The starting design is a helical minibinder of 91 residues, and the model cannot say with any confidence how it sits on its target, a DUF7336 domain-containing protein from Nocardia. The target sequence used here may be just one domain of that protein.

Target: MRYVYVLDHWYELDNGTEIVRTIGLYSTELAAEQAVARMKDLPGFRDRPDSFNIDRYTVGKDHWAEGFFIPEH

Starting binder: GPLPSEVDIPEKTKATLRKAMAKALGGDEEGAAAVLEKLMSLSPEEQEKEMKKFMAEVAKKGASTRAMTMVRRAMIRFHDDFEEALERLAQ

The two are predicted to dock like this:
Amino acid sequence: MRYVYVLDHWYELDNGTEIVRTIGLYSTELAAEQAVARMKDLPGFRDRPDSFNIDRYTVGKDHWAEGFFIPEH
Amino acid sequence: GPLPSEVDIPEKTKATLRKAMAKALGGDEEGAAAVLEKLMSLSPEEQEKEMKKFMAEVAKKGASTRAMTMVRRAMIRFHDDFEEALERLAQ
């Protein structure tokens, strides 16, 4: 099973706007964690060090095979 | 076949899911832990149903789109690791 790890940094502004930056894709979770360590002290990122997120995807697999739920307003 | 309680899921996978769910629940760490415990007791088919229920609940409570995306990704990882662990036990 092949995985890819996607590193994002994201946070929500007071008005509900979400700010998202995709930092990189990594072949191992350790590599993604090492990227966090490199990025956490850089301008912008250091102001929100808890906003890093690492997601794992399976290469070649369709996720959400049954769709997704859309929040109602 | 193997009991769900015998399934060996990586601790990081469980921790990632618990953290994401807690965030979507507005910081409710105990609620997140309870949902994780329930998921560990369910079959993969029952897990999908419970996960859809959780997503509907947090959407109704106003969780942000990004928080819900984080949960969704963590749930996929958990579900995949759970199925893989079940397959290993069945060998």

Nobody has measured binding here: every structure and outcome comes from a structure prediction model. Each round makes one or two swaps in the reference, the best binder so far, and compares the result with it.

## Round 1: K52L/R77Q

Q: What happens when K52L/R77Q removes a positive charge from each of the binder's helices 3 and 4?

A: The variant is predicted to bind worse. Neither it nor the start has a reliable placement on the target, so contacts cannot explain the drop.

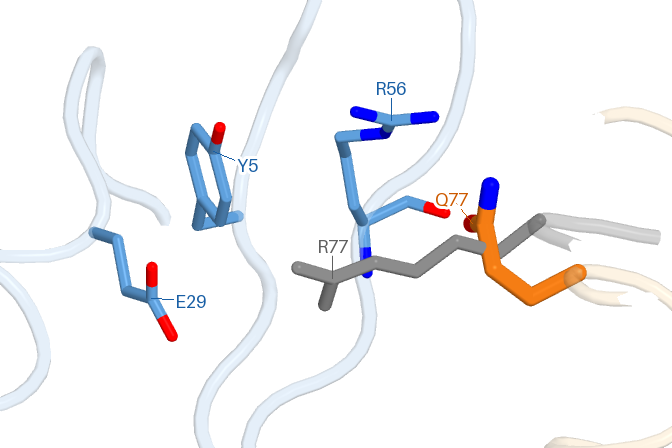
R77Q near target Tyr5, Glu29 and Arg56, with the old side chain in gray, the new one in orange and target residues in blue. These views use one predicted model apiece and draw its polar contacts as dashes; the text follows the consensus of the predictions, so the two can differ.

## Round 2: A59K

Q: How does A59K, putting a long, charged side chain in place of a methyl group on helix 3, fare?

A: It comes out behind in the prediction. The binder's position is uncertain with either residue, leaving no structural explanation.

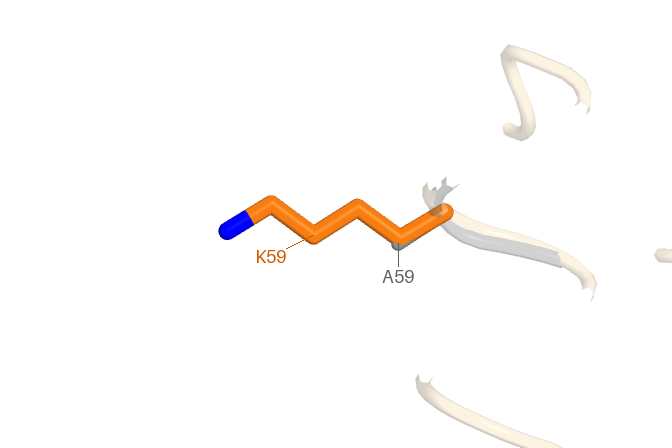
A59K, with the old binder laid onto the new pose and no target residue near enough to draw.

## Round 3: K12R/E48H

Q: What about K12R/E48H, on helices 1 and 3?

A: Predicted binding is weaker. Arginine keeps one positive charge and histidine removes a negative one, but with no trustworthy complex before or after, neither can be tied to a contact.

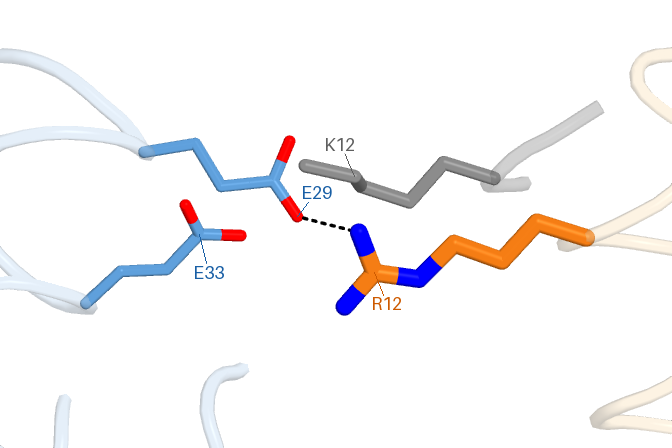
K12R beside target Glu29 and Glu33.

## Round 4: M70R

Q: What does M70R, trading a hydrophobic side chain for a charged one on helix 4, do?

A: The design is less likely to bind, by the model. It still has no settled position, and the start remains the reference.

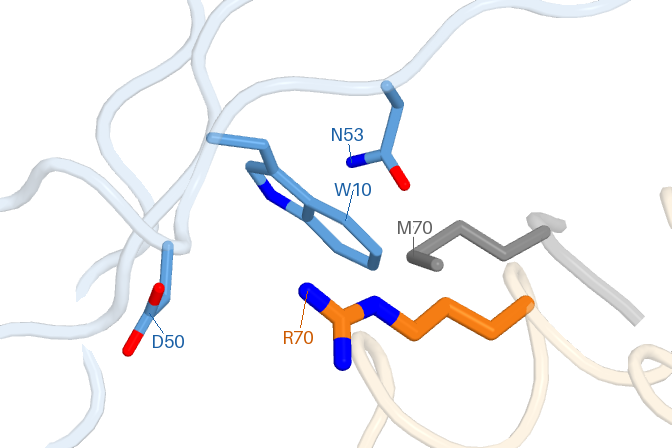
M70R with target Trp10, Asp50 and Asn53.

## Round 5: R73N

Q: One turn along helix 4, what is the effect of R73N?

A: The variant is predicted to bind far better and becomes the reference. With Arg73 the binder has no reliable placement. With Asn73 it docks, and the new side chain hydrogen bonds to the target's Asp55 and Tyr57, on a strand, and His63, in a loop. It also rests against Asp55 and His63.

Asparagine's short amide can both donate and accept hydrogen bonds. It probably fits a compact polar site where arginine is too long, even though target Asp55 might seem to invite a positive charge.

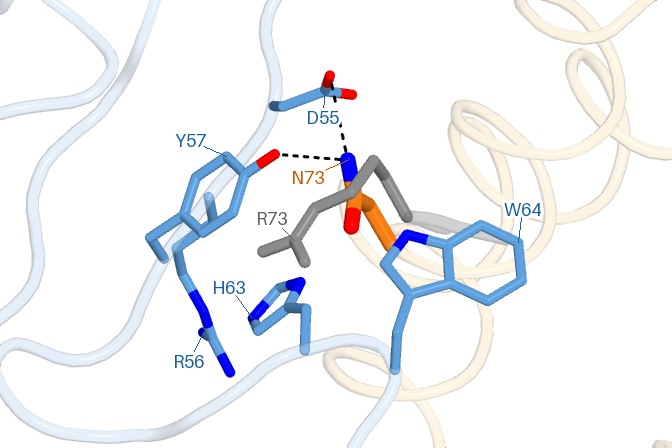
R73N among target Asp55, Arg56, Tyr57, His63 and Trp64.

## Round 6: K12E/K23H

Q: How does the binder respond to K12E/K23H on helix 1?

A: The modelled interaction gets far weaker. In the reference, binder Lys12 forms a salt bridge with Glu33 on a target helix, while binder Lys23 has no lasting contact. The variant can no longer be placed reliably. Repulsion between the new glutamate and target Glu33 is a plausible cause, though the swaps are not tested separately.

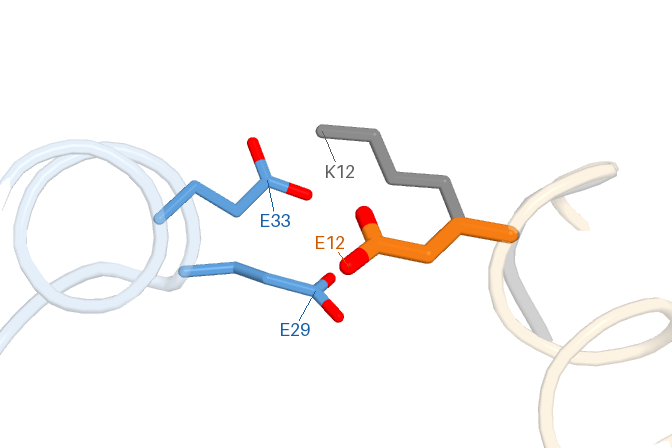
K12E near target Glu29 and Glu33, with the variant laid onto the earlier design's pose.

## Round 7: R66K

Q: Does R66K, exchanging one positive residue for another early in helix 4, matter?

A: Predicted binding is about the same, so the reference keeps Arg66. Both side chains form a salt bridge with target Asp8 and lie against target Trp10, which suggests that either can do this job. The variant adds a backbone hydrogen bond to target Glu18, without evident benefit.

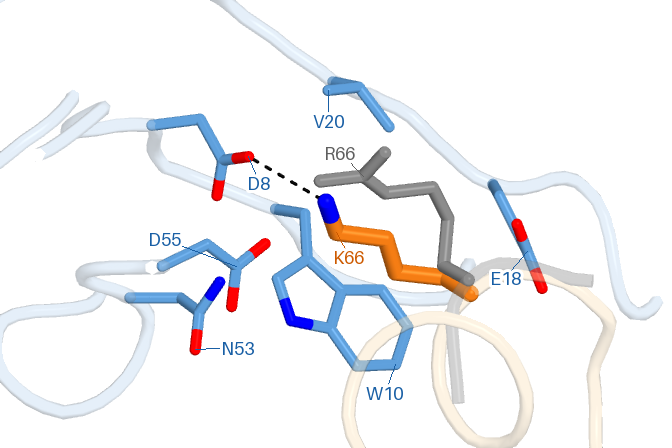
R66K with target Asp8, Trp10, Glu18, Val20, Asn53 and Asp55.

## Round 8: R72L

Q: What comes of R72L, a shorter, hydrophobic side chain in the middle of helix 4?

A: It is predicted to bind worse. Leucine sits against target Trp64, as arginine does, but the binder shifts. Its Asp80 gains a hydrogen bond to target Thr58, while its Ser64 and Asn73 lose hydrogen bonds to target Glu18 and Tyr57, respectively. The salt bridge from binder Arg66 to target Asp8 goes too. The cost seems to lie in these distant losses.

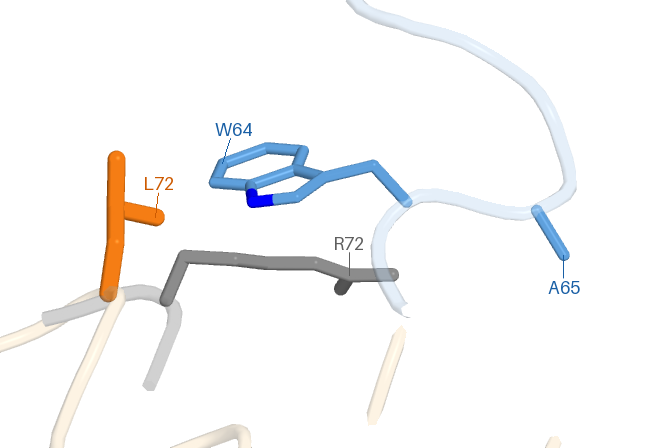
R72L next to target Trp64 and Ala65.

## Round 9: E84Y

Q: What does an aromatic ring late in helix 4, from E84Y, change?

A: The prediction is essentially level, and the swap is not kept. Binder Glu84 only grazes target Tyr3, and the new tyrosine finds no consistent partner. This position appears to lie outside the working interface.

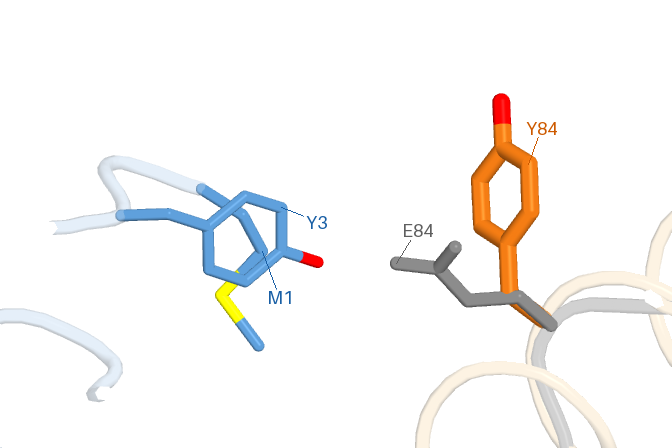
E84Y with target Met1 and Tyr3.

## Round 10: R66T/T69L

Q: How do the neighbouring helix 4 swaps R66T/T69L fare?

A: They come out far behind in the prediction. Binder Thr66 still touches target Trp10 and hydrogen bonds to target Glu18, but the salt bridge to target Asp8 is gone. Binder Leu69 presses on target Trp64, which the old threonine only brushes. Further along, binder Asn73 loses its hydrogen bond to target Asp55.

The lost links to the target's aspartates probably outweigh the new contacts, though neither swap can be blamed alone.

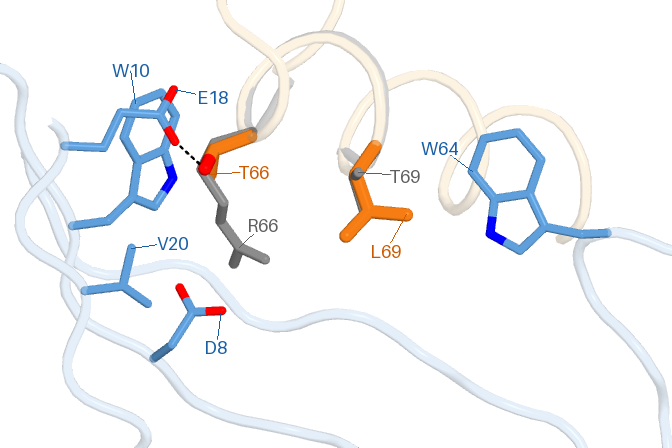
R66T/T69L with target Asp8, Trp10, Glu18, Val20 and Trp64.

## Round 11: K19R/R66Y

Q: What happens with K19R/R66Y, on helices 1 and 4?

A: The modelled interaction gets stronger, and both swaps enter the reference. Binder Lys19 has no stable contact, whereas Arg19 hydrogen bonds to the backbone of target Asp50 and Phe52.

Binder Tyr66 replaces the salt bridge with hydrogen bonds to target Asp8 and Asn53. It nestles against both, along with target Trp10 and Val20, and makes a backbone hydrogen bond to target Glu18. A ring tipped with a hydroxyl seems well suited to this partly hydrophobic, partly polar strand surface, but the credit belongs to the pair.

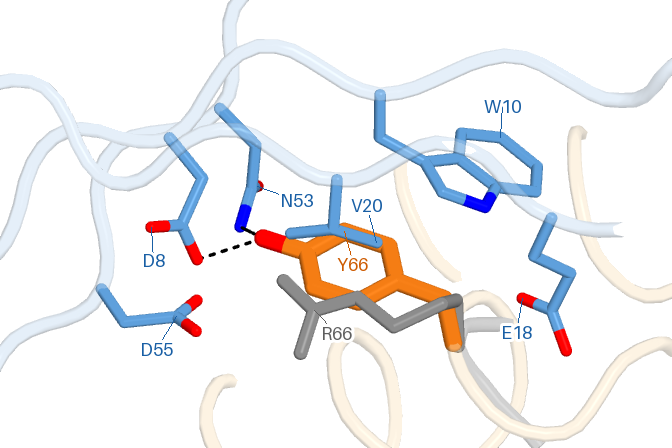
R66Y among target Asp8, Trp10, Glu18, Val20, Asn53 and Asp55.

## Round 12: T65H

Q: Does T65H, at the start of helix 4, make a difference?

A: The design is about as likely to bind, by the model, and the reference stands. Binder Thr65 has a backbone hydrogen bond to target Glu18, while histidine only skims that residue. The contacts do not show why the loss costs so little.

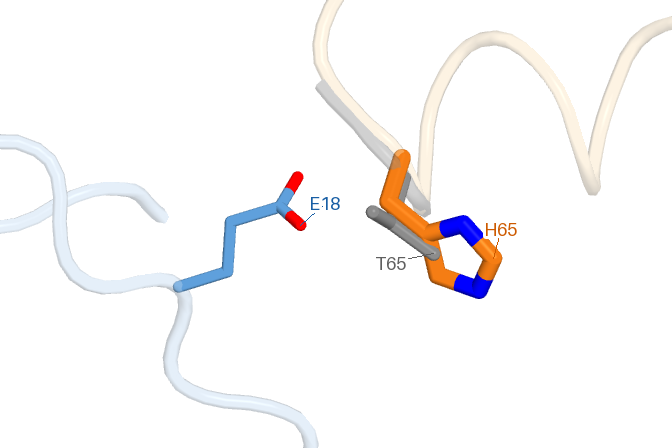
T65H beside target Glu18.

## Round 13: N73D/I76H

Q: What does N73D/I76H do on helix 4?

A: Predicted binding is far weaker. In the reference, binder Asn73 hydrogen bonds to target Asp55, Tyr57 and His63, and binder Ile76 leans on target Lys61 and His63. The variant has no dependable docking position.

Aspartate has nearly asparagine's shape, but it lacks the amide donor and would put a negative charge beside target Asp55. That is a likely problem, although the histidine may contribute.

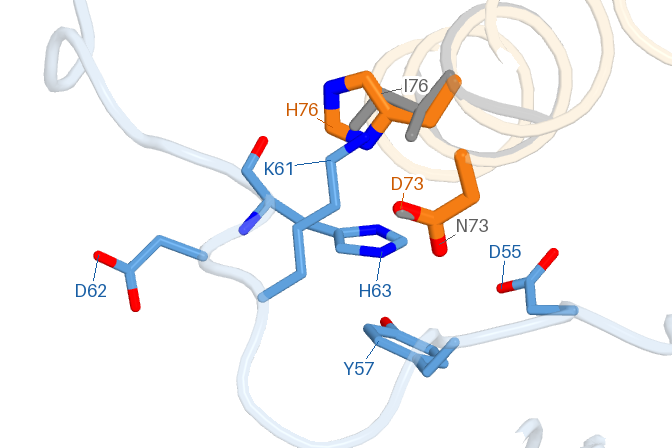
N73D/I76H near target Asp55, Tyr57, Lys61, Asp62 and His63, with the variant laid onto the earlier design's pose.

## Round 14: R19A/N73D

Q: And R19A/N73D, which pairs that aspartate with a helix 1 swap?

A: This variant is also predicted to bind far worse, and its placement is uncertain. Alanine cannot make the side-chain hydrogen bonds that binder Arg19 offers the backbone of target Asp50 and Phe52. Since this round and the previous one share N73D, suspicion falls on it, though it is never tried alone.

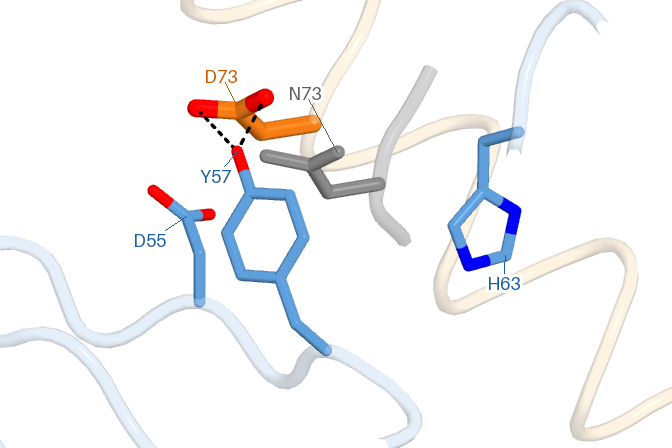
N73D with target Asp55, Tyr57 and His63.

## Round 15: K52T/I76L

Q: How does K52T/I76L, on helices 3 and 4, compare with the reference?

A: It comes out behind in the prediction. Binder Lys52 forms a salt bridge with Glu66 in a target loop, while the short, neutral threonine holds no contact. Binder Leu76 keeps isoleucine's packing against target His63 but loses target Lys61. Either the missing charge or the altered branching could account for the decline.

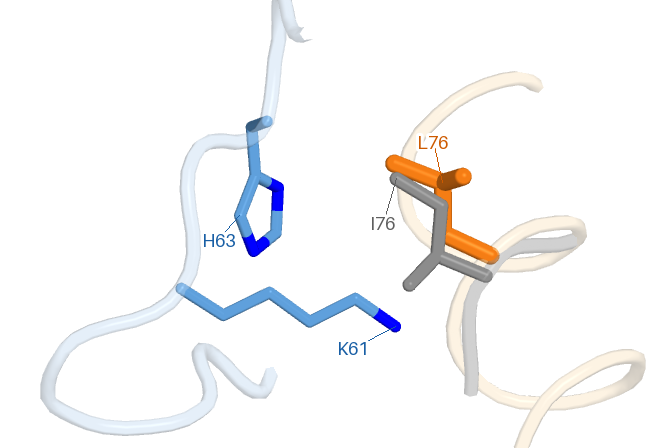
I76L beside target Lys61 and His63.

## Round 16: K61R/M68Q

Q: What is the effect of K61R/M68Q, also on the binder's helices 3 and 4?

A: The design is more likely to bind, by the model, and becomes the reference. Binder position 61 has no persistent contact as lysine or arginine. Binder Met68 has none either, and Gln68 only brushes target Trp64.

Elsewhere, binder Lys12 now lies against target Glu29, and binder Arg19 gains a hydrogen bond to target Asn53. The benefit may be indirect, as the swapped residues' own contacts do not explain it.

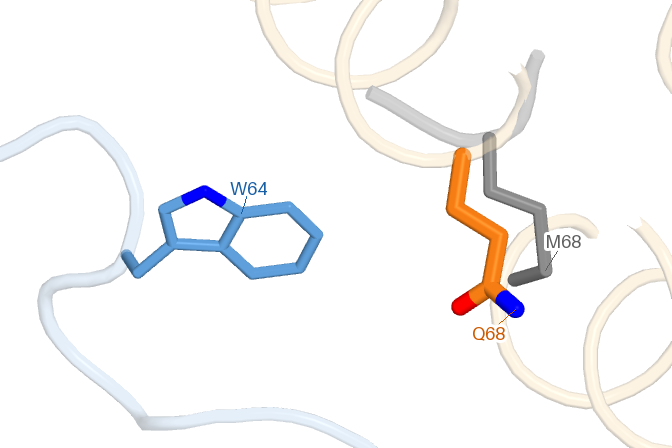
M68Q near target Trp64.

## Round 17: Y66H/R77Y

Q: What follows from Y66H/R77Y, three turns apart on helix 4?

A: The modelled interaction gets far weaker, and the reference is unchanged. The model can no longer place the binder with confidence. Histidine is shorter than binder Tyr66 and may fail to bridge target Asp8 and Asn53.

Binder Arg77 forms a salt bridge with target Glu29 and rests against target Arg56 despite their like charges. Tyrosine would ease that repulsion but forfeit the bridge. Either swap, or both, could be responsible.

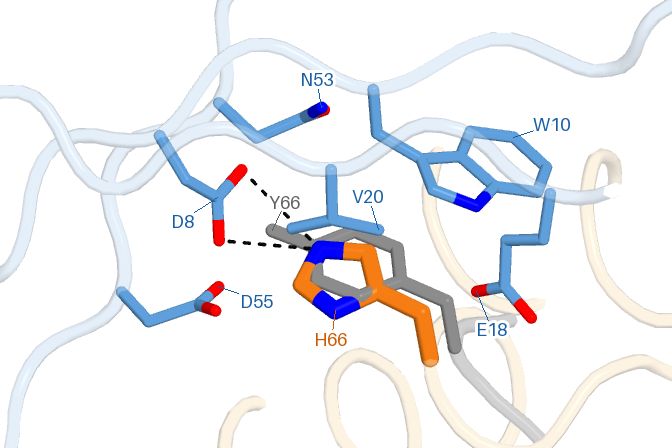
Y66H with target Asp8, Trp10, Glu18, Val20, Asn53 and Asp55.

## The final design

The best design is the reference from round 16, carrying K19R/K61R/R66Y/M68Q/R73N. It is predicted to bind far better than the start, with a confidently modelled interface.

Final binder: GPLPSEVDIPEKTKATLRRAMAKALGGDEEGAAAVLEKLMSLSPEEQEKEMKKFMAEVAKRGASTYAQTMVRNAMIRFHDDFEEALERLAQ

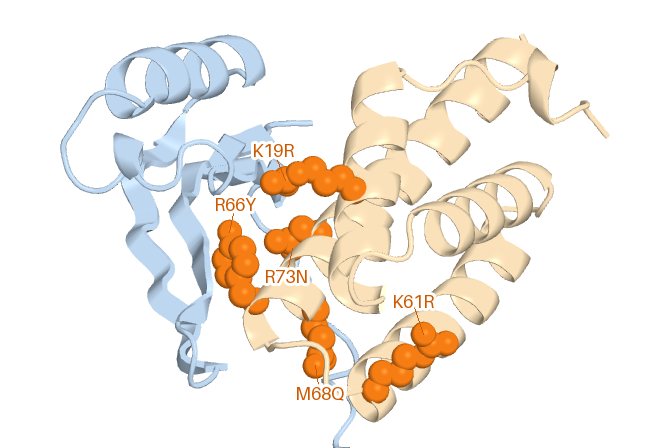
The whole final complex, with the target in pale blue, the binder in pale orange and side chains that differ from the start as orange spheres.

## What this target wants

The predictions favor an interface built around binder helix 4. The clearest preference is for a short, neutral amide at position 73, hydrogen bonding to target Asp55, Tyr57 and His63. At binder position 66, they favor a side chain that reaches target Asp8 while covering target Trp10. Arginine and lysine are comparable, and tyrosine comes out ahead when paired with binder Arg19, which donates hydrogen bonds around target Phe52 and Asn53.

Complementary charges surround this core in the final model. Binder Lys12, Lys52 and Arg77 pair with target Glu33, Glu66 and Glu29, respectively, while binder Asp80 and Asp81 pair with target Lys61 and Arg56.

Packing completes the interface. Binder Met55 and Arg72 meet target Trp64, binder Ile76 meets target Lys61 and His63, binder Ala56 and Ala59 meet target Phe69, and binder Met70 meets target Trp10. These last contacts may explain, in hindsight, why A59K and M70R fall behind.

The predictions argue against arginine at binder positions 70 and 73, lysine at 59 and leucine at 72. Less directly, from paired swaps, they also disfavor acids at 12 and 73, shorter side chains at 66, replacing Ile76, and removing the positive charges at 52 and 77.